Designing a minibinder against a Novosphingobium lactoylglutathione lyase

The target is a protein annotated as lactoylglutathione lyase, from an unclassified Novosphingobium, and the sequence may cover just one domain. Its binding site lies on β-strands and neighbouring loops.

Target sequence: MKGASIMLAASALLAAQAAQAGEPAALPPARLVGTVLNAVAIERELAFYENAFGLKVGMTLDHGTRREYMLRFSADPGEAGLIIVHDTAPEAPARLAHGNAFDRIVLRVSDMDALVRRLDASGTAHQPVRAAAQGYRVLLLQDPEGYPLEIIQSSAAAREPGQ

Starting binder, 90 residues: KDKIEMSDELIDGLADALVENIDEYAGEGMTLKEVAAKFFKANPELLGPDAMKALFDDDDEFEFKDGVEGTEEWLEKFLEKAEKRLAARQ

Backbone model:
């Protein structure tokens, strides 16, 4: 396993560049740990992400009436995750209120045709795949809780090893 | 009560990450468990803020907080996997 995902080599490089130029040392770059989504139908929500995208629960945390599921995109613990929180309190809302401020989550896949087949097999509604320049493709859908998702696939050449 | 469970895949990834970077955290007289606590506190993104708050007090650099259910199990597996990797390097 390459430990570079947790090393601060990029931060050290940025600091050295800033000191070399006579500027104050740069702050370490921020890293996204993940986004946190509330779920009411937790089993359905978790199953969707596993079935559609292969996201597995890496860690669970129970804290009072809050049960947190950290989904992992890979075996690399430093990669950003998707965190799903279930409120088990008796007074927890039966439905989510999405509002109009948060737009969507964007995920990249390497094989959109396989994704579409999985979505169709599970009966999950989605928009038609849209083609853009040079094989770039886009798919819009909602997860079971109603969170909008935009799925993108770069050109097939970008998926080749060494690219 | 707080409870943390981890998949074996995550535990393997964490052990890899610790061993890859062990020289940054290890010090004379430190147990591997103490090194692990230092490692997680320096890299809070690995477990996320809620797990970090559950596992560590602000003023304990080298200790895991008592009372989080499941910690003995995943932590023992983690330390065992890390020790095995360290032994294989030597």
């Amino acid at each position: 396993m390459k430990g570079a995902s947790i090393m601060l080599a990029a931060s050290a490089l940025l600091a050295a560049q800033a000191a070399q130029a006579g500027e104050p040392a740069a702050l370490p770059p921020a890293r996204l740990v993940g986004t946190v989504l509330n779920a009411v139908a937790i089993e359905r929500e978790l199953a969707f992400y596993e079935n559609a995208f292969g996201l597995k629960v890496g860690m669970t945390l129970d804290h009072g009436t809050r049960r947190e599921y950290m989904l992992r995109f890979s075996a690399d613990p430093g990669e950003a995750g998707l965190i799903i929180v279930h409120d088990t309190a008796p007074e927890a809302p039966a439905r989510l209120a999405h509002g109009n401020a948060f737009d969507r989550i964007v995920l990249r896949v390497s094989d959109m045709d396989a994704l579409v087949r999985r979505l169709d097999a599970s009966g999950t509604a989605h928009q038609p795949v849209r083609a853009a320049a040079q094989g770039y493709r886009v798919l819009l859908l909602q997860d079971p809780e109603g969170y909008p998702l935009e799925i993108i696939q770069s050109s097939a050449a970008a998926r080749e090893p060494g690219q | 009560k707080d409870k943390i469970e981890m998949s074996d895949e995550l535990i393997d990834g964490l052990a890899d990450a610790l061993v890859e970077n062990i020289d940054e955290y290890a010090g004379e007289g430190m147990t591997l468990k103490e090194v692990a606590a230092k490692f997680f506190k320096a890299n809070p993104e690995l477990l996320g803020p809620d797990a970090m708050k559950a596992l560590f007090d602000d003023d304990d650099e080298f200790e895991f907080k008592d009372g989080v259910e499941g910690t003995e199990e995943w932590l023992e597996k983690f330390l065992e996997k890390a020790e095995k990797r360290l032994a294989a390097r030597q």

The target's strands contribute Gly58 through His63, along with Arg66, Arg67, Glu68 and Met70, while its loops supply residues including Arg31, Val33, Arg72 and Pro77. The starting binder lays its first strand alongside the target's, with helices and a loop covering the adjacent surface. All structures and outcomes here come from computation and have not been measured in an experiment. Each candidate is built on, and compared with, the best design so far, and every swap is in the binder.

1. Do Lys3Asn and Leu47Phe make the binder stickier to the target? No, it is predicted to be less sticky, and both are dropped. On the binder's strand, Asn3 keeps the backbone hydrogen bond to target Asp62 and adds another hydrogen bond. In the loop, Phe47 rests on target Met59, which leucine only grazed. However, binder Leu10 loses Met59 and binder Glu45 loses target Val33, which may outweigh the gains.

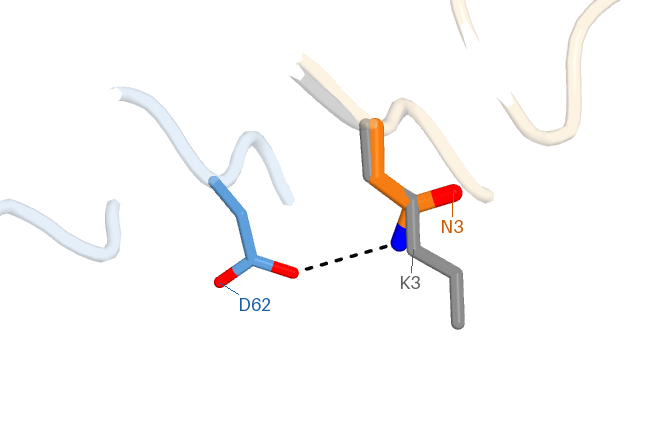
Lys3Asn beside target Asp62, with the old side chain gray, the new one orange and target residues blue, as in all the close-ups. The close-ups each come from a single predicted structure, whose polar contacts are dashed; some don't hold up in repeat predictions, and the text doesn't count them.

2. The Leu47Glu candidate and the best design so far bind about equally: true or false? False; the candidate is predicted to bind worse. Glu47 reaches target Met59, while binder Leu10 again loses it. A charged group probably suits this greasy patch poorly, so leucine stays.

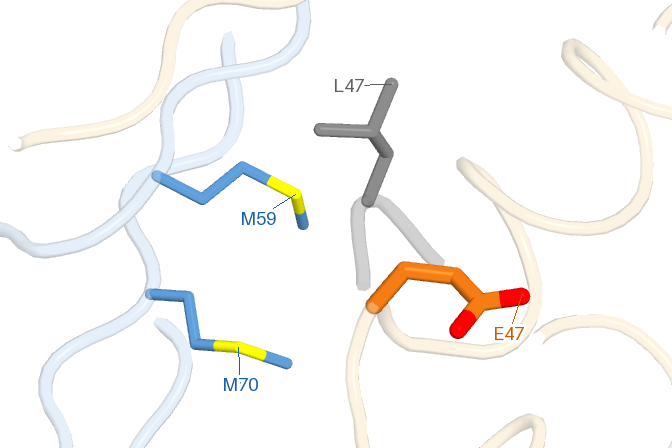
Leu47Glu with target Met59 and Met70.

3. Do Ser7Lys and Glu20Lys improve recognition of the target? No, predicted recognition worsens greatly, and neither is kept. Just past the binder's strand, Lys7 retains serine's backbone hydrogen bond and packing with target Gly58. Position 20, in the first helix, has no lasting target contact either way. The binder shifts on the target, but these contacts do not explain the loss.

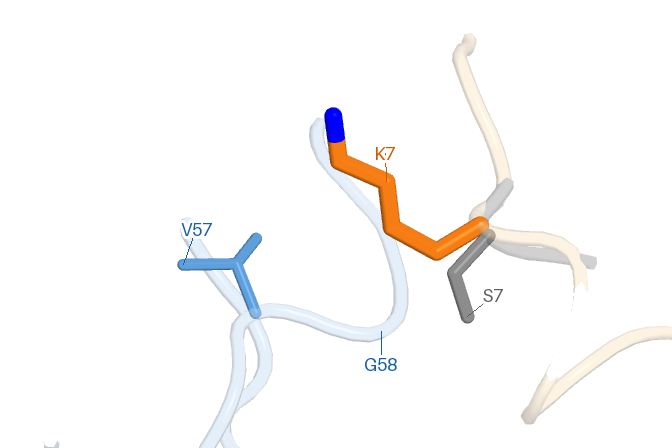
Ser7Lys near target Val57 and Gly58.

4. Do Glu5Asp and Glu20Met make the binder stickier? No, it is modelled as about equally sticky, so neither is adopted. Position 5 pairs with target Thr60 through its backbone, which aspartate does just as glutamate did. Met20, like the glutamate before it, makes no steady contact with the target.

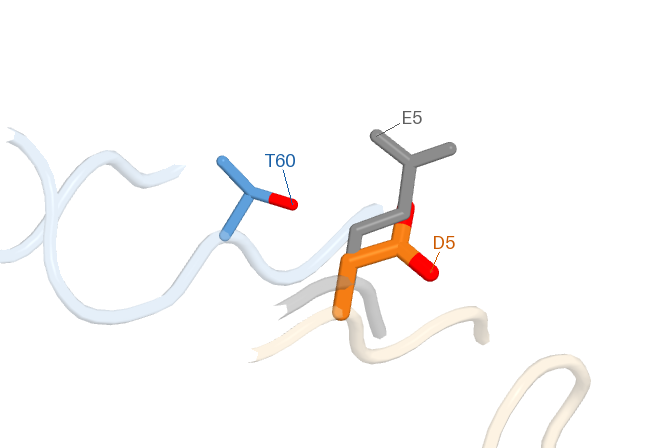
Glu5Asp opposite target Thr60.

5. True or false: Asp50Gln leaves binding about the same? True, by prediction, and Asp50 stays. In the binder's third helix, aspartate forms a salt bridge with target Arg66 but sits near the like charge of target Glu68. Neutral glutamine gives up both attraction and repulsion, lying against target Leu61 and Glu68, while binder Leu10 loses target Met59. The gains and losses plausibly cancel.

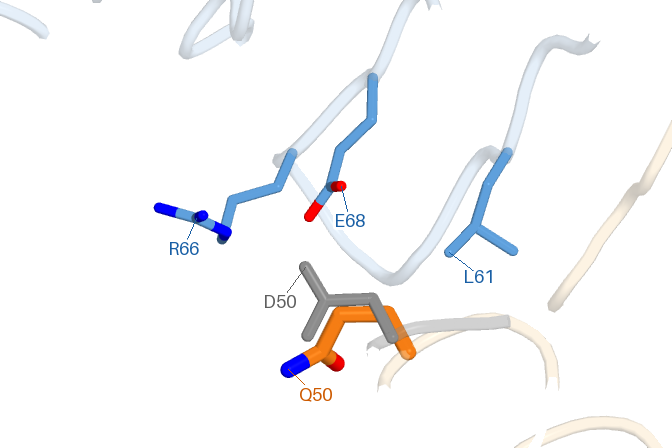
Asp50Gln among target Leu61, Arg66 and Glu68.

6. Do Ala42Asp and Ala54Val improve recognition? Yes, predicted recognition improves, and both are carried forward. Neither alanine had a steady target contact, nor does Asp42 in the second helix. Val54, in the third helix, now reaches target Leu61 and His63. A slightly larger nonpolar side chain covering that surface is the likelier explanation, although the swaps are not tested separately.

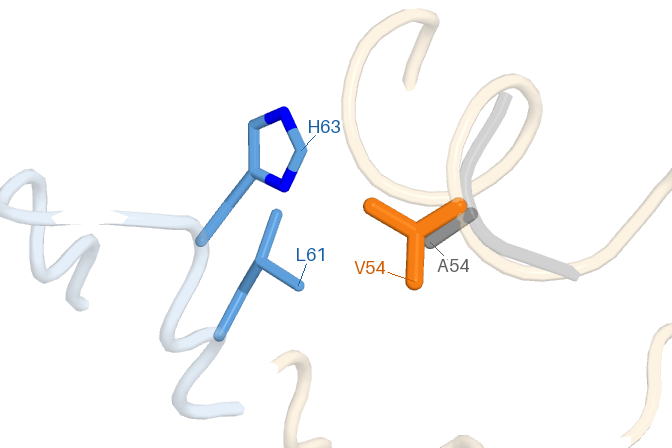
Ala54Val with target Leu61 and His63.

7. Do Leu14Tyr and Val54Tyr make the binder stickier? No, it is predicted to be far less sticky, and both are discarded. In the first helix, Tyr14 keeps leucine's contact with target Pro77 and adds a hydrogen bond to target Arg72. Tyr54 still meets target Leu61 and His63. Binder Ala51 gains Leu61, while binder Glu45 loses target Val33. The rings may be too bulky, but the contacts give no clear account of so large a drop.

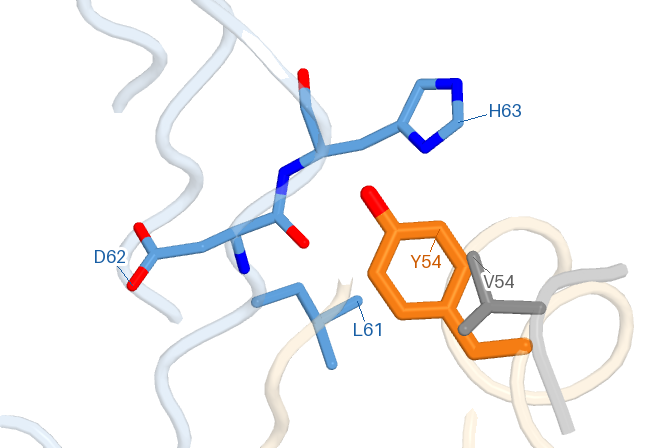
Val54Tyr beside target Leu61, Asp62 and His63.

8. The Glu5Pro candidate binds about as well as the best design so far: true or false? False; it is predicted to bind far worse, with no reliable placement on the target, and Glu5 stays. Glutamate's backbone was hydrogen-bonded to target Thr60. Proline lacks the amide hydrogen and restricts backbone shape, so it probably breaks the strand pairing.

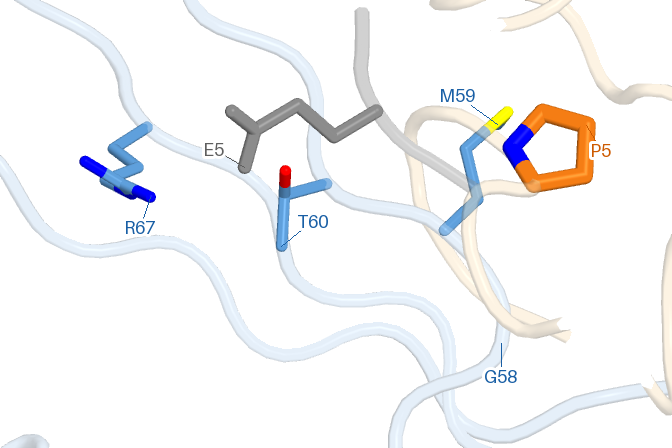
Glu5Pro laid onto the earlier design's pose, with target Gly58, Met59, Thr60 and Arg67.

9. Does Leu10Phe improve recognition? Yes, computed recognition improves, and Phe10 joins the best design so far. By this stage, the leucine in the first helix rests only on target Gly58. Phenylalanine also reaches target Met59, Met70, Arg72 and Pro77, as the binder shifts and its Ser7 stops packing against Gly58. Glycine has no side chain, which probably leaves room for a broad ring to settle among its neighbours.

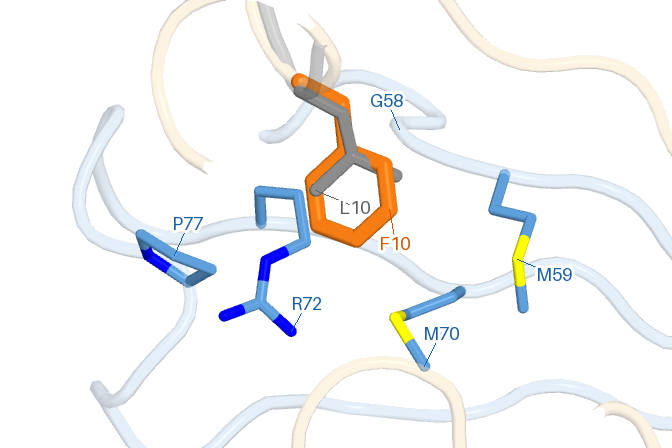
Leu10Phe, with the old binder laid onto the new pose, among target Gly58, Met59, Met70, Arg72 and Pro77.

10. Does Leu46Tyr make the binder stickier? No, predicted stickiness is about the same, and the swap is set aside. This loop leucine lies on target Pro77, and tyrosine extends the contact to target Gly78. The extra reach apparently adds little.

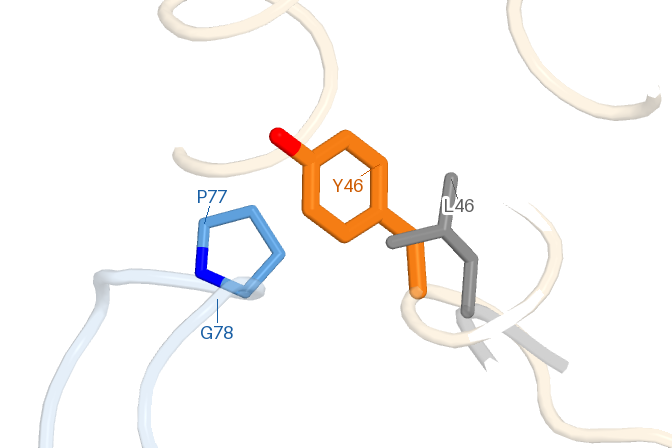
Leu46Tyr against target Pro77 and Gly78.

11. True or false: Glu5Leu with Gln90Asp leaves binding about the same? True, as modelled, so neither is taken up. Leu5 preserves the backbone hydrogen bond to target Thr60, suggesting that the side chain's charge matters little here. Position 90, at the binder's tail, stays out of steady contact.

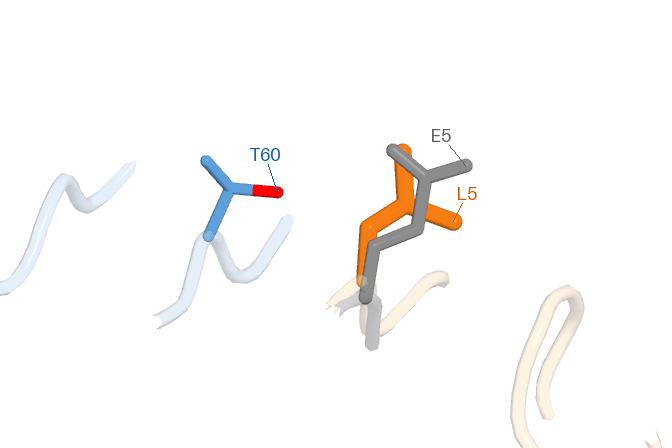
Glu5Leu opposite target Thr60.

12. Do Asp2Lys, Gly13Tyr and Glu45Lys improve recognition? No, predicted recognition is much worse, and none is kept. Lys2 touches target His63 without aspartate's hydrogen bond. Tyr13 leans on target Ala75, which glycine only brushed. Lys45 loses glutamate's contact with target Val33 and puts a positive charge near target Arg31. The binder shifts, its Phe10 and Leu14 leave target Pro77, and its Val54 leaves His63. Charge repulsion and added bulk could both contribute.

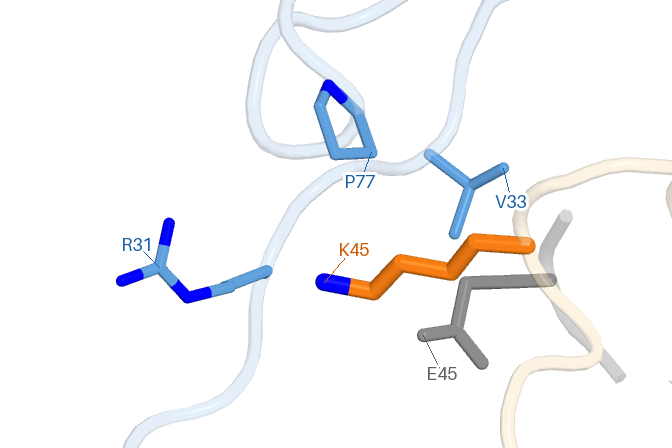
Glu45Lys with target Arg31, Val33 and Pro77.

13. Do Phe10Leu and Leu47Asn make the binder stickier? No, it is expected to be far less sticky, so Phe10 and Leu47 remain. Leu10 retreats from the ring's broad footprint to target Gly58 alone, and polar Asn47 settles against target Met59. Binder Ser7 regains its packing on Gly58, and binder Glu45 gains a salt bridge with target Arg31. Losing the ring probably hurts, consistent with candidate 9, though Asn47 may share the blame.

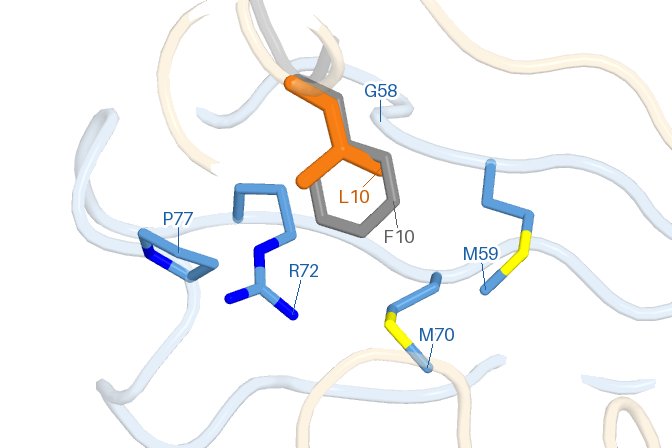
Phe10Leu among target Gly58, Met59, Met70, Arg72 and Pro77.

14. A candidate with Glu9Phe, Val54Trp and Gln90Phe binds about as well as the best design so far: true or false? False; it is predicted to bind worse, and all are dropped. Where glutamate had no steady contact, Phe9 in the first helix spreads over target Lys56, Val57, Gly58, Arg72 and Ala75. Trp54 keeps valine's partners, and position 90 still has none. The binder shifts: its Ser7 gains hydrogen bonds to the target backbone, but its Asp2 loses the bond to target His63, Phe10 loses target Met70 and Glu45 loses target Val33. The new contacts may come at the expense of a better fit.

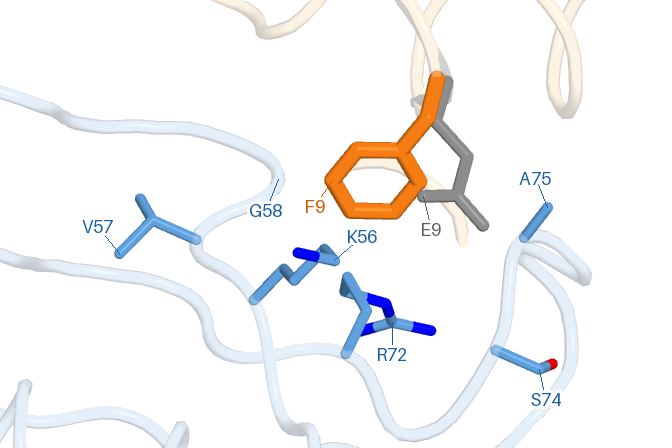
Glu9Phe with target Lys56, Val57, Gly58, Arg72, Ser74 and Ala75.

15. Do Ala17Asp, Leu46Tyr and Phe62Asp improve recognition? Yes, predicted recognition improves, and all are carried forward. Asp17, in the first helix, rests on target Pro77, which alanine only skimmed. Tyr46 again adds target Gly78, while the binder's loop position 62 has no steady contact before or after. Binder Glu45 gains a salt bridge with target Arg31 and binder Leu47 settles on target Met59, although Phe10 loses target Met70. Since Leu46Tyr alone made little difference, the gain presumably involves the other swaps or the combination.

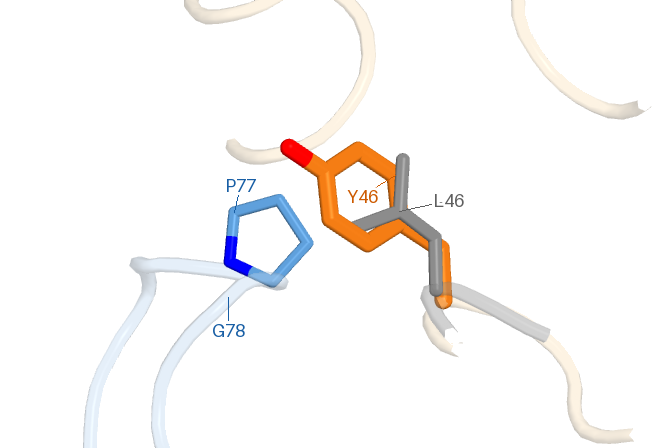
Leu46Tyr beside target Pro77 and Gly78.

16. Do Ile4Asn and Glu5Tyr make the binder stickier? No, it is predicted to be far less sticky, with no dependable bound position, and neither is kept. Ile4 had covered target Met59 and Leu61, while Glu5 paired with target Thr60. Position 5 tolerates aspartate and leucine, so the loss of the greasy isoleucine is the stronger suspect, though tyrosine is not cleared.

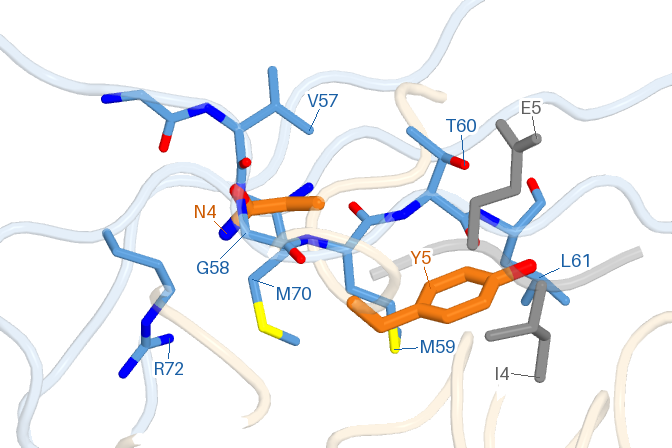
Ile4Asn and Glu5Tyr laid onto the earlier design's pose, with target Lys56 through Leu61, Met70 and Arg72.

17. True or false: Asp2Met, Glu5Asn and Val54Pro together leave binding about the same? False; predicted binding is far worse, and all are rejected. Asn5 keeps the backbone bond to target Thr60. Met2 touches target His63 but loses aspartate's hydrogen bond, and Pro54 lets go of target Leu61 and His63, though binder Asp50 now meets His63. These losses probably matter, and proline may also distort the third helix.

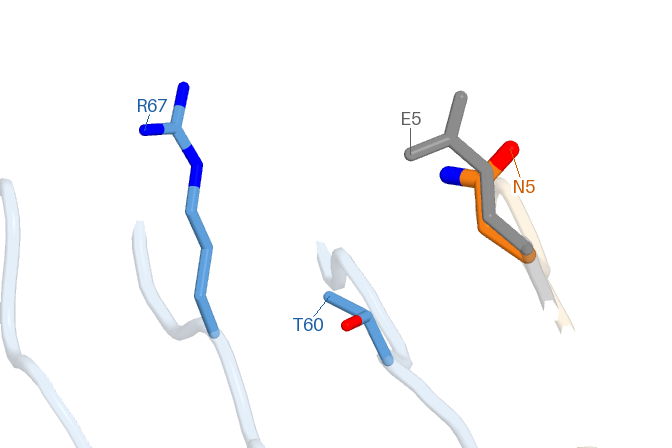
Glu5Asn with target Thr60 and Arg67.

18. Does Ile4Tyr improve recognition? No, computed recognition worsens, and Ile4 stays. Tyrosine still covers target Met59 and Leu61, and binder Pro49 gains target Ile83, but binder Met6 and Leu47 both lose Met59. The larger ring seems to crowd its neighbours off that residue.

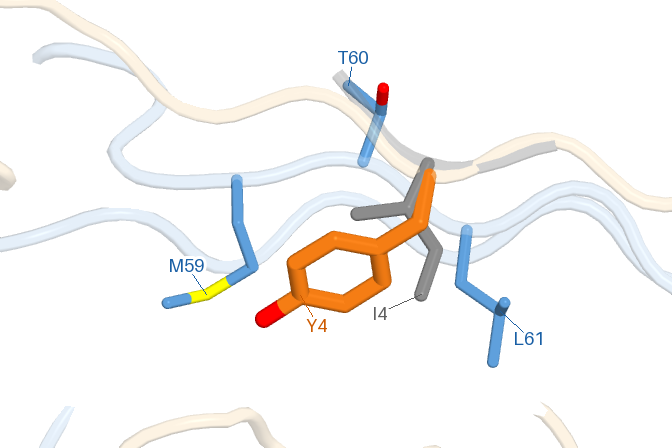
Ile4Tyr over target Met59, Thr60 and Leu61.

The best design overall is candidate 15, which carries Leu10Phe, Ala17Asp, Ala42Asp, Leu46Tyr, Ala54Val and Phe62Asp. It is predicted to bind far better than the starting binder, and its interface is modelled with confidence.

Final binder: KDKIEMSDEFIDGLADDLVENIDEYAGEGMTLKEVAAKFFKDNPEYLGPDAMKVLFDDDDEDEFKDGVEGTEEWLEKFLEKAEKRLAARQ

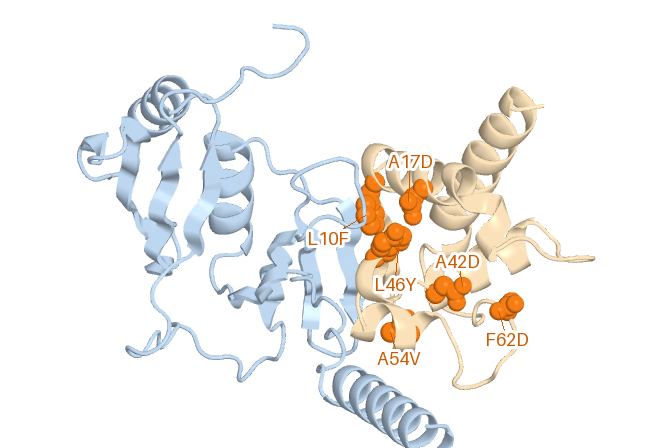
The whole final complex, with the target pale blue, the binder pale orange and side chains that differ from the start as orange spheres.

For this target, the predictions favor a binder strand whose positions 3, 5 and 7 pair through the backbone with target Asp62, Thr60 and Gly58. Position 5 accepts acidic or nonpolar side chains, but not proline. Around target Met59 and Leu61, they favor flexible or branched nonpolar residues at binder Ile4, Met6 and Leu47, plus a compact Val54 reaching target His63. The clearest single gain is the aromatic ring at position 10, lying over target Gly58 between Met59, Arg72 and Pro77. Binder Leu14, Asp17 and either leucine or tyrosine at 46 also cover Pro77.

At the edges, the favored design keeps Asp2 hydrogen-bonded to target His63 and Glu45 paired with target Arg31, though neither is tested alone. The predictions argue against tyrosine at 4 and glutamate at 47. Less certainly, because other swaps come with them, they disfavor asparagine at 4, lysine at 45, and large rings or proline at 54. Above all, they discourage added contacts that unseat the packing around target Met59 and Pro77.